Biochemist: What surface does this binder cover? The target is a Roseivirga protein containing a Fibrobacter succinogenes major paralogous domain, and the design is a 66-residue minibinder.

Target: MKIRQILFALAFITPLMTLPIKGFFNSPEEFVMLSPEVNNNWTAGDDWVDWRNGMTYSTQEFEGVVWMTANFMGNSKQMSYKEAEIAAPEGWRIPTIEEWNKLLEKTGFSSDPNRVIPDDYYLFKFESEGYHDPLMGKIGVNQVGFFWTKSSDNEIGNYISIPNRELSYKHGKISSIAKMAVRYVKD

Starting binder: MYEALRLFFSEEEIEEFKKIKGIKELAKKFAKSIKYMPPVDIEEHKKEIKQKLKKLIKELKEKDKQ

The two are predicted to dock like this:
Amino acid sequence: MKIRQILFALAFITPLMTLPIKGFFNSPEEFVMLSPEVNNNWTAGDDWVDWRNGMTYSTQEFEGVVWMTANFMGNSKQMSYKEAEIAAPEGWRIPTIEEWNKLLEKTGFSSDPNRVIPDDYYLFKFESEGYHDPLMGKIGVNQVGFFWTKSSDNEIGNYISIPNRELSYKHGKISSIAKMAVRYVKD
Amino acid sequence: MYEALRLFFSEEEIEEFKKIKGIKELAKKFAKSIKYMPPVDIEEHKKEIKQKLKKLIKELKEKDKQ
């Protein structure tokens, strides 16, 4: 008998008696499989389950990559660049600047004031969480969303920032130990 | 070390800050915080950053009274 099938049966039959960690650490609505096999039949557009903590993410395929449509929710909402690289679920990665540019252009981020907002704009939440500076604490909360982009330097992280109330964005660089949100993509 | 603070404060203000115990360490940390930020991003958040710096400096000054 496969270990996956045993875990599924136990999870549905007796959460109170034999598997207290499943029922006691998460709400019943968040009770999900404890293994990567919960996603075995997953396809892009289905919710994806992070088996490590039970968090569930809406997904959307765009130009050959699958996006989480909301910020990653691990132990922290904001992470340093290195923490974000390590926290990525298996098969997921930090998006490149080019992938971010394509997504933002598709979802209506442009300089044209007469633009038609595409339907895809409403699939993504570009939350304005600001970022966390080690000295100053949170900067730009409710004013600007900051999101890591793939970076190769140990000291410098690259980011996209999206001002609240504007369909515009900027690229920037910051110390890699600053903390900000991340959205993962999957090939 | 103090060059990053000069973006927000006058030379006269900085000379007064240098009298505060711990200001050298704060100036060093702040320089690290903005080292790689483009000037346009520093300008975007300038008011908020200055207010937070003022609060941190005030807290250092109050610790010196003890």

Structural biologist: Mostly strands and their adjoining loops. Structures and outcomes here are all computed, with binding judged from modelled complexes rather than measured. The binder's third and fourth helices cover the target's nonpolar Leu135, Met136, Ile139 and Val144. The loop between those helices lies over target Ile156 and Ile174, while binder Asp41 and Glu44 pair with target Lys170.

Biochemist: Suppose the first round brings Met37Tyr and His45Phe. Is this a poorer binder?

Structural biologist: Yes, a far poorer one, by prediction. Binder Met37, in the loop, only grazes the target, while His45 in helix 4 rests on target Ile139 and Val144. With larger aromatics at both positions, the binder cannot be placed reliably, and neither change can be singled out. The start remains the running best.

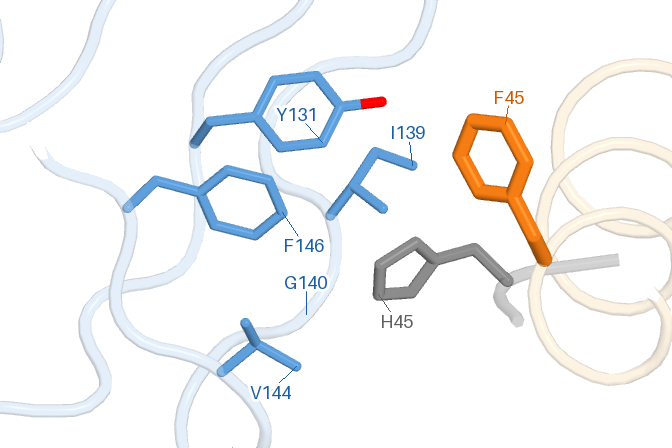
His45Phe laid onto the earlier pose near target Ile139, Val144 and Phe146, with the old side chain gray, the new one orange and target residues blue. These views use one predicted model apiece and draw its polar contacts as dashes; the text follows the consensus of the predictions, so the two can differ.

Biochemist: If the running best acquires Tyr36Phe and Met37Arg, which way does binding move?

Structural biologist: Sharply downward, the prediction says. Binder Tyr36 hydrogen-bonds to target Glu155 and lies against Ile156, Lys173, Ile174 and Ser175. Phenylalanine lacks its hydroxyl, and arginine puts positive charge near target Lys173. Either might hurt, but the new complex is too uncertain to tell.

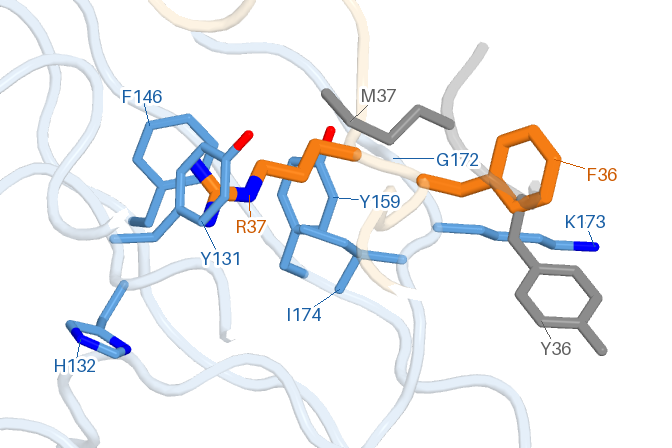
Tyr36Phe and Met37Arg laid onto the earlier pose near target Tyr131, Lys173 and Ile174.

Biochemist: Would you expect Phe30Trp with Tyr36Arg to loosen the hold?

Structural biologist: Yes, I expect it to loosen greatly. Binder Phe30 in helix 3 covers target Leu135 and Met136. Tryptophan may crowd that spot, and arginine removes the loop's aromatic ring, though no dependable arrangement emerges to check either idea.

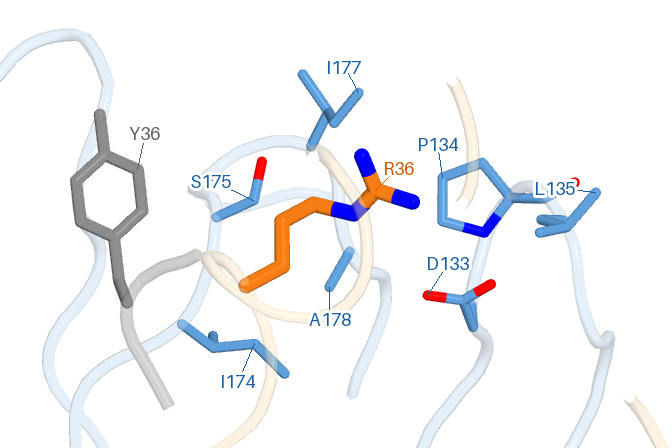
Tyr36Arg laid onto the earlier pose near target Asp133, Ile174 and Ser175.

Biochemist: Suppose Leu26Ile and Ile49Gln are present. Does binding suffer?

Structural biologist: Yes, predicted binding suffers badly. Binder Leu26 skims target Leu135, and Ile49 sits against target Met136. A polar amide may suit that greasy patch poorly, but the variant's contacts are unresolved.

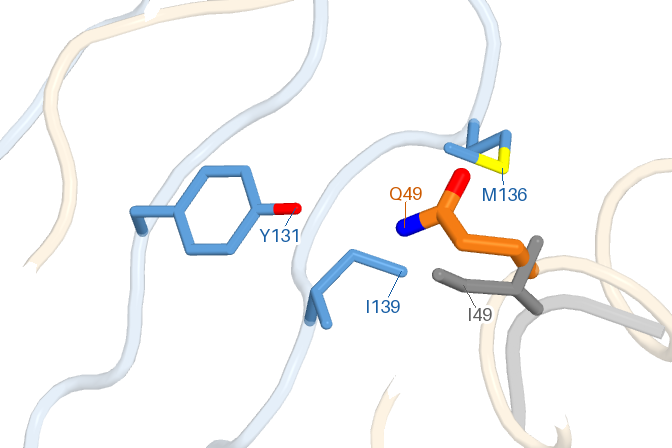
Ile49Gln laid onto the earlier pose near target Tyr131, Met136 and Ile139.

Biochemist: Where does binding go with Tyr36Leu and Glu48Arg?

Structural biologist: Far downward in the model, with no trustworthy placement. Leucine cannot make the tyrosine's hydrogen bond. Binder Glu48 touches target Ile139 and bonds to the backbone of Gly140, a role that a positively charged arginine may not fill.

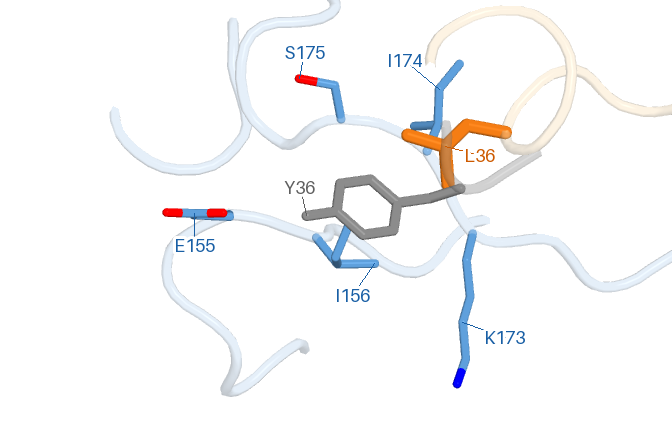
Tyr36Leu beside target Glu155, Ile156 and Ile174.

Biochemist: Would Asp41Gln with Glu44Leu loosen the hold?

Structural biologist: No, the predicted hold tightens, and this becomes the running best. Both helix 4 acids give up salt bridges to target Lys170, and position 41 loses its hydrogen bond to target Tyr159. Gln41 now brushes the target around Tyr159 and Ser161, and Leu44 brushes Val144. Binder Lys52 gains a bond to the backbone of target Met136. Neutral side chains may be easier to bury here, but such light contacts don't fully explain the gain.

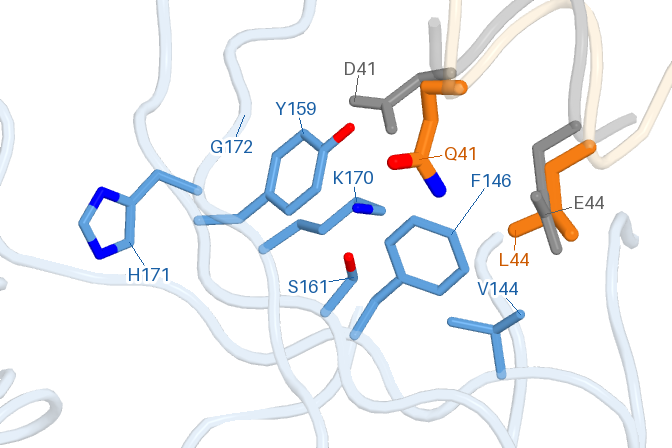
Asp41Gln and Glu44Leu beside target Val144, Tyr159, Ser161 and Lys170.

Biochemist: Suppose Lys35Leu and Leu56Lys are added. Is the binder poorer?

Structural biologist: Yes, much poorer, as computed. Binder position 35 makes no lasting contact either way. Lys56 still meets target Leu135, as leucine does, but brings charge to a nonpolar neighbor, which may be costly. Despite added packing elsewhere, the hydrogen bonds to target Glu155 and Met136 disappear.

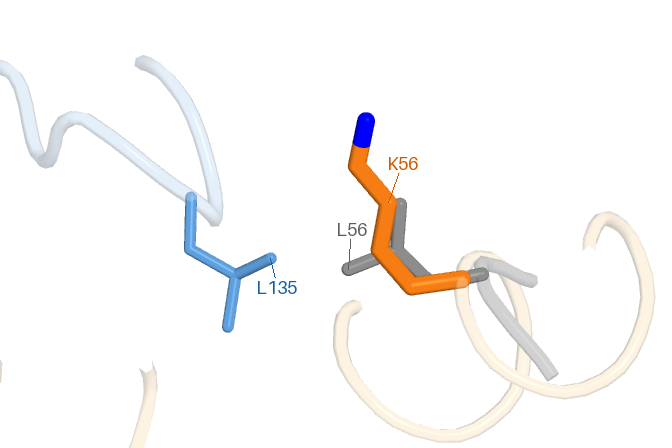
Leu56Lys beside target Leu135.

Biochemist: If the running best takes Met37Lys and His45Phe, which way does binding move?

Structural biologist: Steeply downward, by prediction. Lys37 turns a glancing contact into packing and a hydrogen bond with target Tyr131. Phe45 keeps histidine's neighbors, target Ile139, Val144 and Phe146, and adds Gly140. Binder Tyr36, however, loses its bond to target Glu155, which may matter more than those gains.

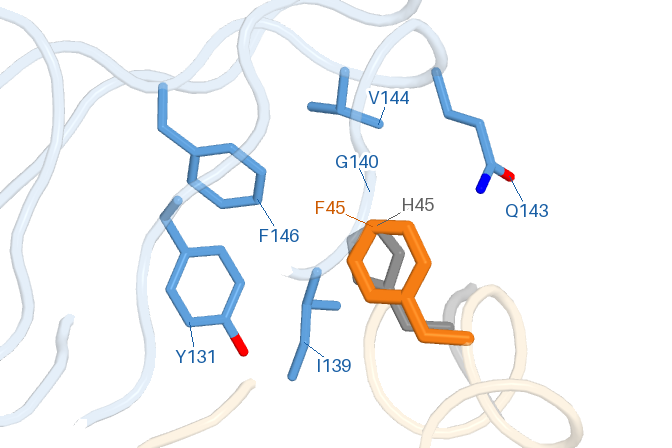
His45Phe beside target Ile139, Gly140, Val144 and Phe146.

Biochemist: Would you expect Leu26Phe with Pro38Asn to weaken the grip?

Structural biologist: No, the modelled grip strengthens, and both changes join the running best. Phe26 settles against target Leu135, which leucine hardly reaches, and binder Leu56 gains contact with target Met136. Asn38 drops proline's faint contact with target Lys173. Better coverage of the nonpolar patch is plausible, though the loop change could contribute.

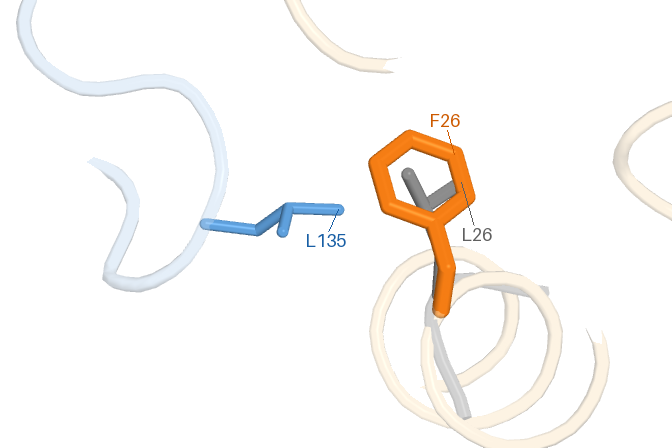
Leu26Phe beside target Leu135.

Biochemist: Suppose it also has His45Val and Leu56Ile. Is it poorer?

Structural biologist: Yes, it is predicted to be poorer. Val45 keeps histidine's contact with target Ile139, and binder Gln41 gains hydrogen bonds. But Ile56 touches only target Met136, whereas leucine also reaches Leu135, so branching nearer the backbone may cost useful reach.

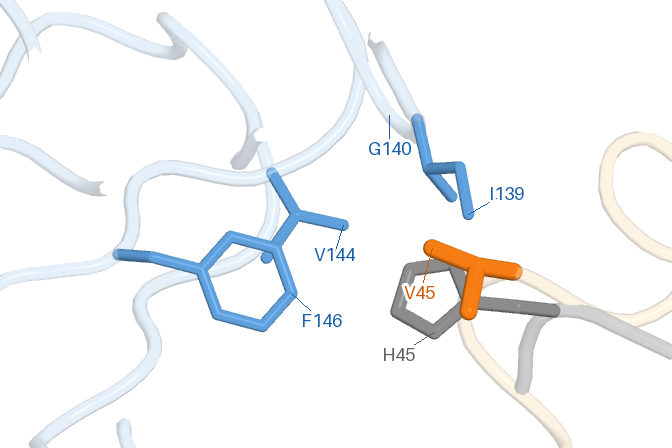
His45Val beside target Ile139, Val144 and Phe146.

Biochemist: Which direction do Pro39Asp and Glu48Asp take binding?

Structural biologist: A long way down, as computed. Binder position 39 has no consistent target contact before or after, and Asp48 retains glutamate's contacts with target Ile139 and Gly140. The contacts don't explain this drop.

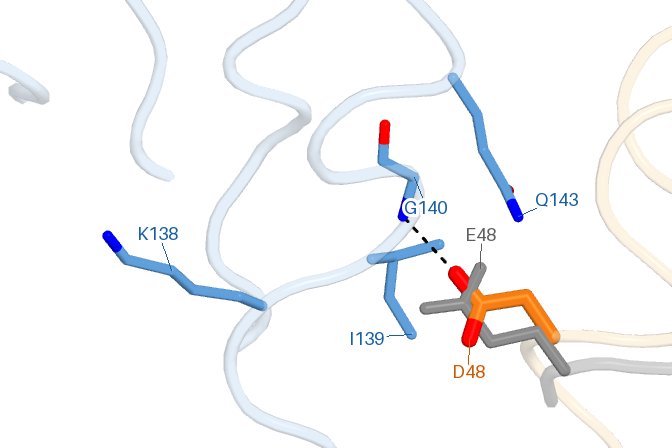
Glu48Asp beside target Ile139 and Gly140.

Biochemist: Would Lys29Gln with Lys52Arg loosen the hold?

Structural biologist: Yes, severely, in a prediction that leaves the binder's position uncertain. Binder Lys29 leans on target Leu135. Lys52 lies along target Met136 and Ile139 and bonds to the backbone of Lys138. Lysine offers a greasy stem with a compact polar tip, which these replacements may not mimic.

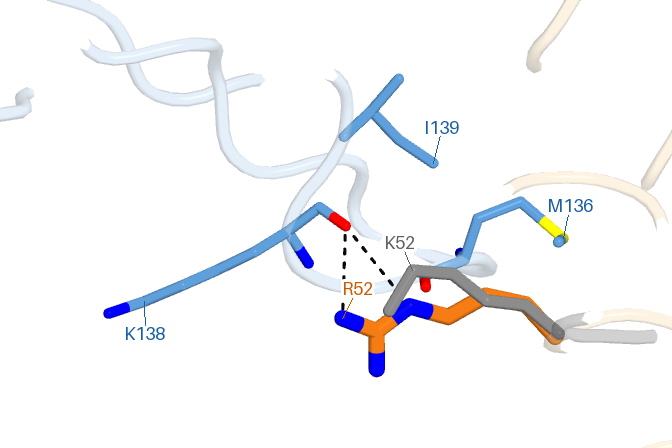
Lys52Arg beside target Met136, Lys138 and Ile139.

Biochemist: Suppose the changes are His45Phe and Lys52Met. A poorer binder?

Structural biologist: Yes, far poorer in the model, with no convincing fit. Methionine keeps a greasy chain but lacks the amine for bonding to the backbone of target Lys138. Phenylalanine also adds bulk beside target Ile139, so the cause stays open.

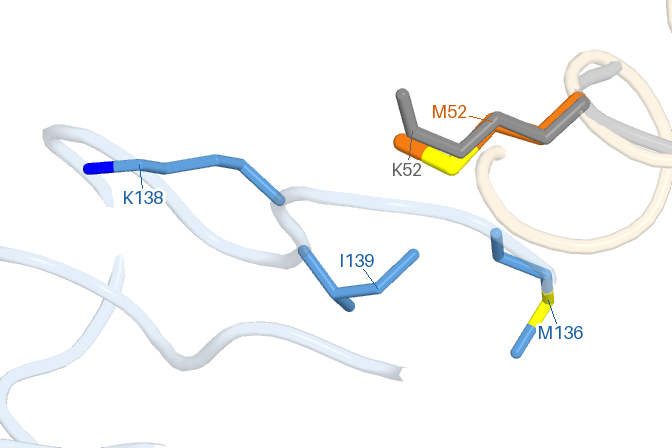
Lys52Met laid onto the earlier pose near target Met136, Lys138 and Ile139.

Biochemist: If the running best acquires His45Val and Glu48Asp together, where does binding go?

Structural biologist: Upward, by prediction, and both are carried forward. Val45 touches target Phe146 as well as Ile139, while the shorter Asp48 leaves Ile139 but keeps the Gly140 backbone bond. Binder Met37 gains packing with target Ile174, and Gln41 bonds to target Ser161 and the backbone of His171. Smaller side chains may let helix 4 seat better. Each change also appears in a losing round, so its partner evidently matters.

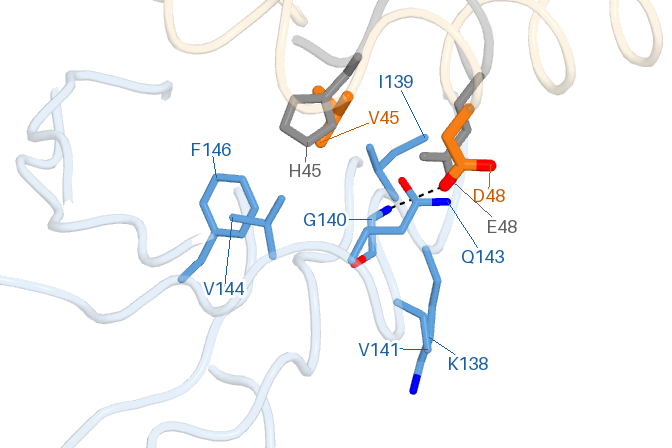
His45Val and Glu48Asp beside target Ile139, Gly140 and Phe146.

Biochemist: Would you expect Ser33Asn with Val45Trp to loosen the hold?

Structural biologist: Yes, I expect a much looser hold. Binder Ser33 hydrogen-bonds to target Asp133, and Val45 fits against target Ile139 and Phe146. Both replacements are larger, suggesting crowding, but no reliable complex confirms it.

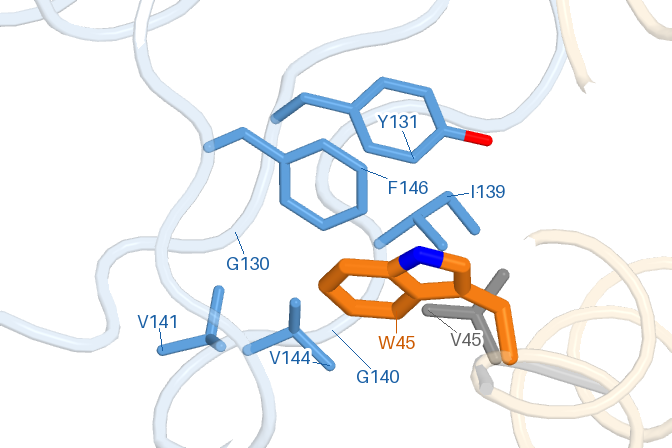
Val45Trp laid onto the earlier pose near target Tyr131, Ile139 and Phe146.

Biochemist: Suppose Tyr36Trp and Leu56Ala are present. Is binding poorer?

Structural biologist: Yes, predicted binding is far poorer. Trp36 stays against target Ile156, Lys173 and Ile174 but loses the Glu155 bond and the Ser175 contact. Ala56 no longer reaches target Leu135 or Met136. A new backbone bond between binder Met37 and target Lys173 apparently cannot compensate.

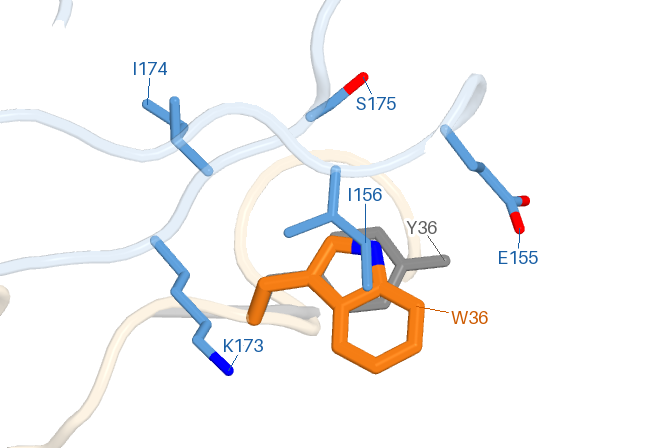
Tyr36Trp beside target Glu155, Ile156, Lys173 and Ile174.

Biochemist: With Phe26Tyr and Leu53Met, which way does binding move?

Structural biologist: Probably nowhere; the prediction is about flat, so the running best stands. Tyr26 has less contact with target Leu135 than phenylalanine does, while Met53 keeps leucine's contact with target Met136 and adds Leu135. The effects may cancel.

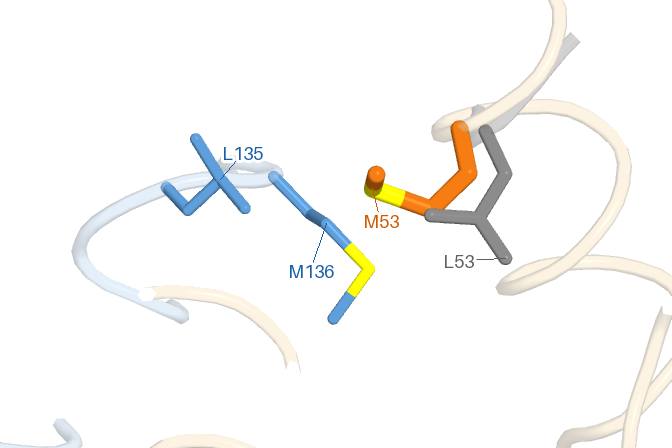
Leu53Met beside target Leu135 and Met136.

Biochemist: Which design is best overall?

Structural biologist: The one carrying Leu26Phe, Pro38Asn, Asp41Gln, Glu44Leu, His45Val and Glu48Asp. It is predicted to bind far better than the start, with a confidently modelled interface.

Its sequence is: MYEALRLFFSEEEIEEFKKIKGIKEFAKKFAKSIKYMNPVQIELVKKDIKQKLKKLIKELKEKDKQ

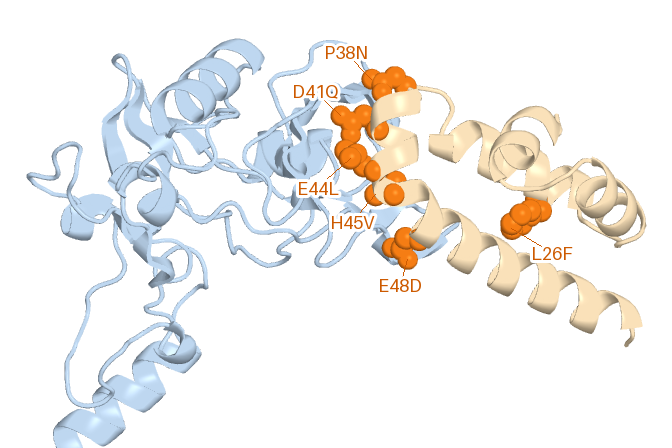
The whole final complex, with the target pale blue, the binder pale orange and side chains that differ from the start as orange spheres.

Biochemist: So what does this target want from a binder?

Structural biologist: The predictions favor nonpolar cover over target Leu135, Met136 and Ile139, supplied by binder Phe26, Phe30, Ile49, Leu53 and Leu56, along with the stems of Lys29 and Lys52. Around that patch they favor well-placed hydrogen bonds: binder Ser33 to target Asp133, Tyr36 to Glu155, Asp48 to the Gly140 backbone and Lys52 to the Lys138 backbone. Early in helix 4 they prefer neutral residues, with binder Gln41 bonding to target Tyr159, Ser161 and His171, Leu44 against Val144 and Pro163, and a compact Val45, accompanied by Asp48, against Ile139 and Phe146.

The cautions are tentative because every change comes with a partner. Still, the predictions argue against replacing binder Tyr36 or Lys52, putting phenylalanine or tryptophan at 45, making 49 polar, or trading Leu56 for something charged or shorter in reach.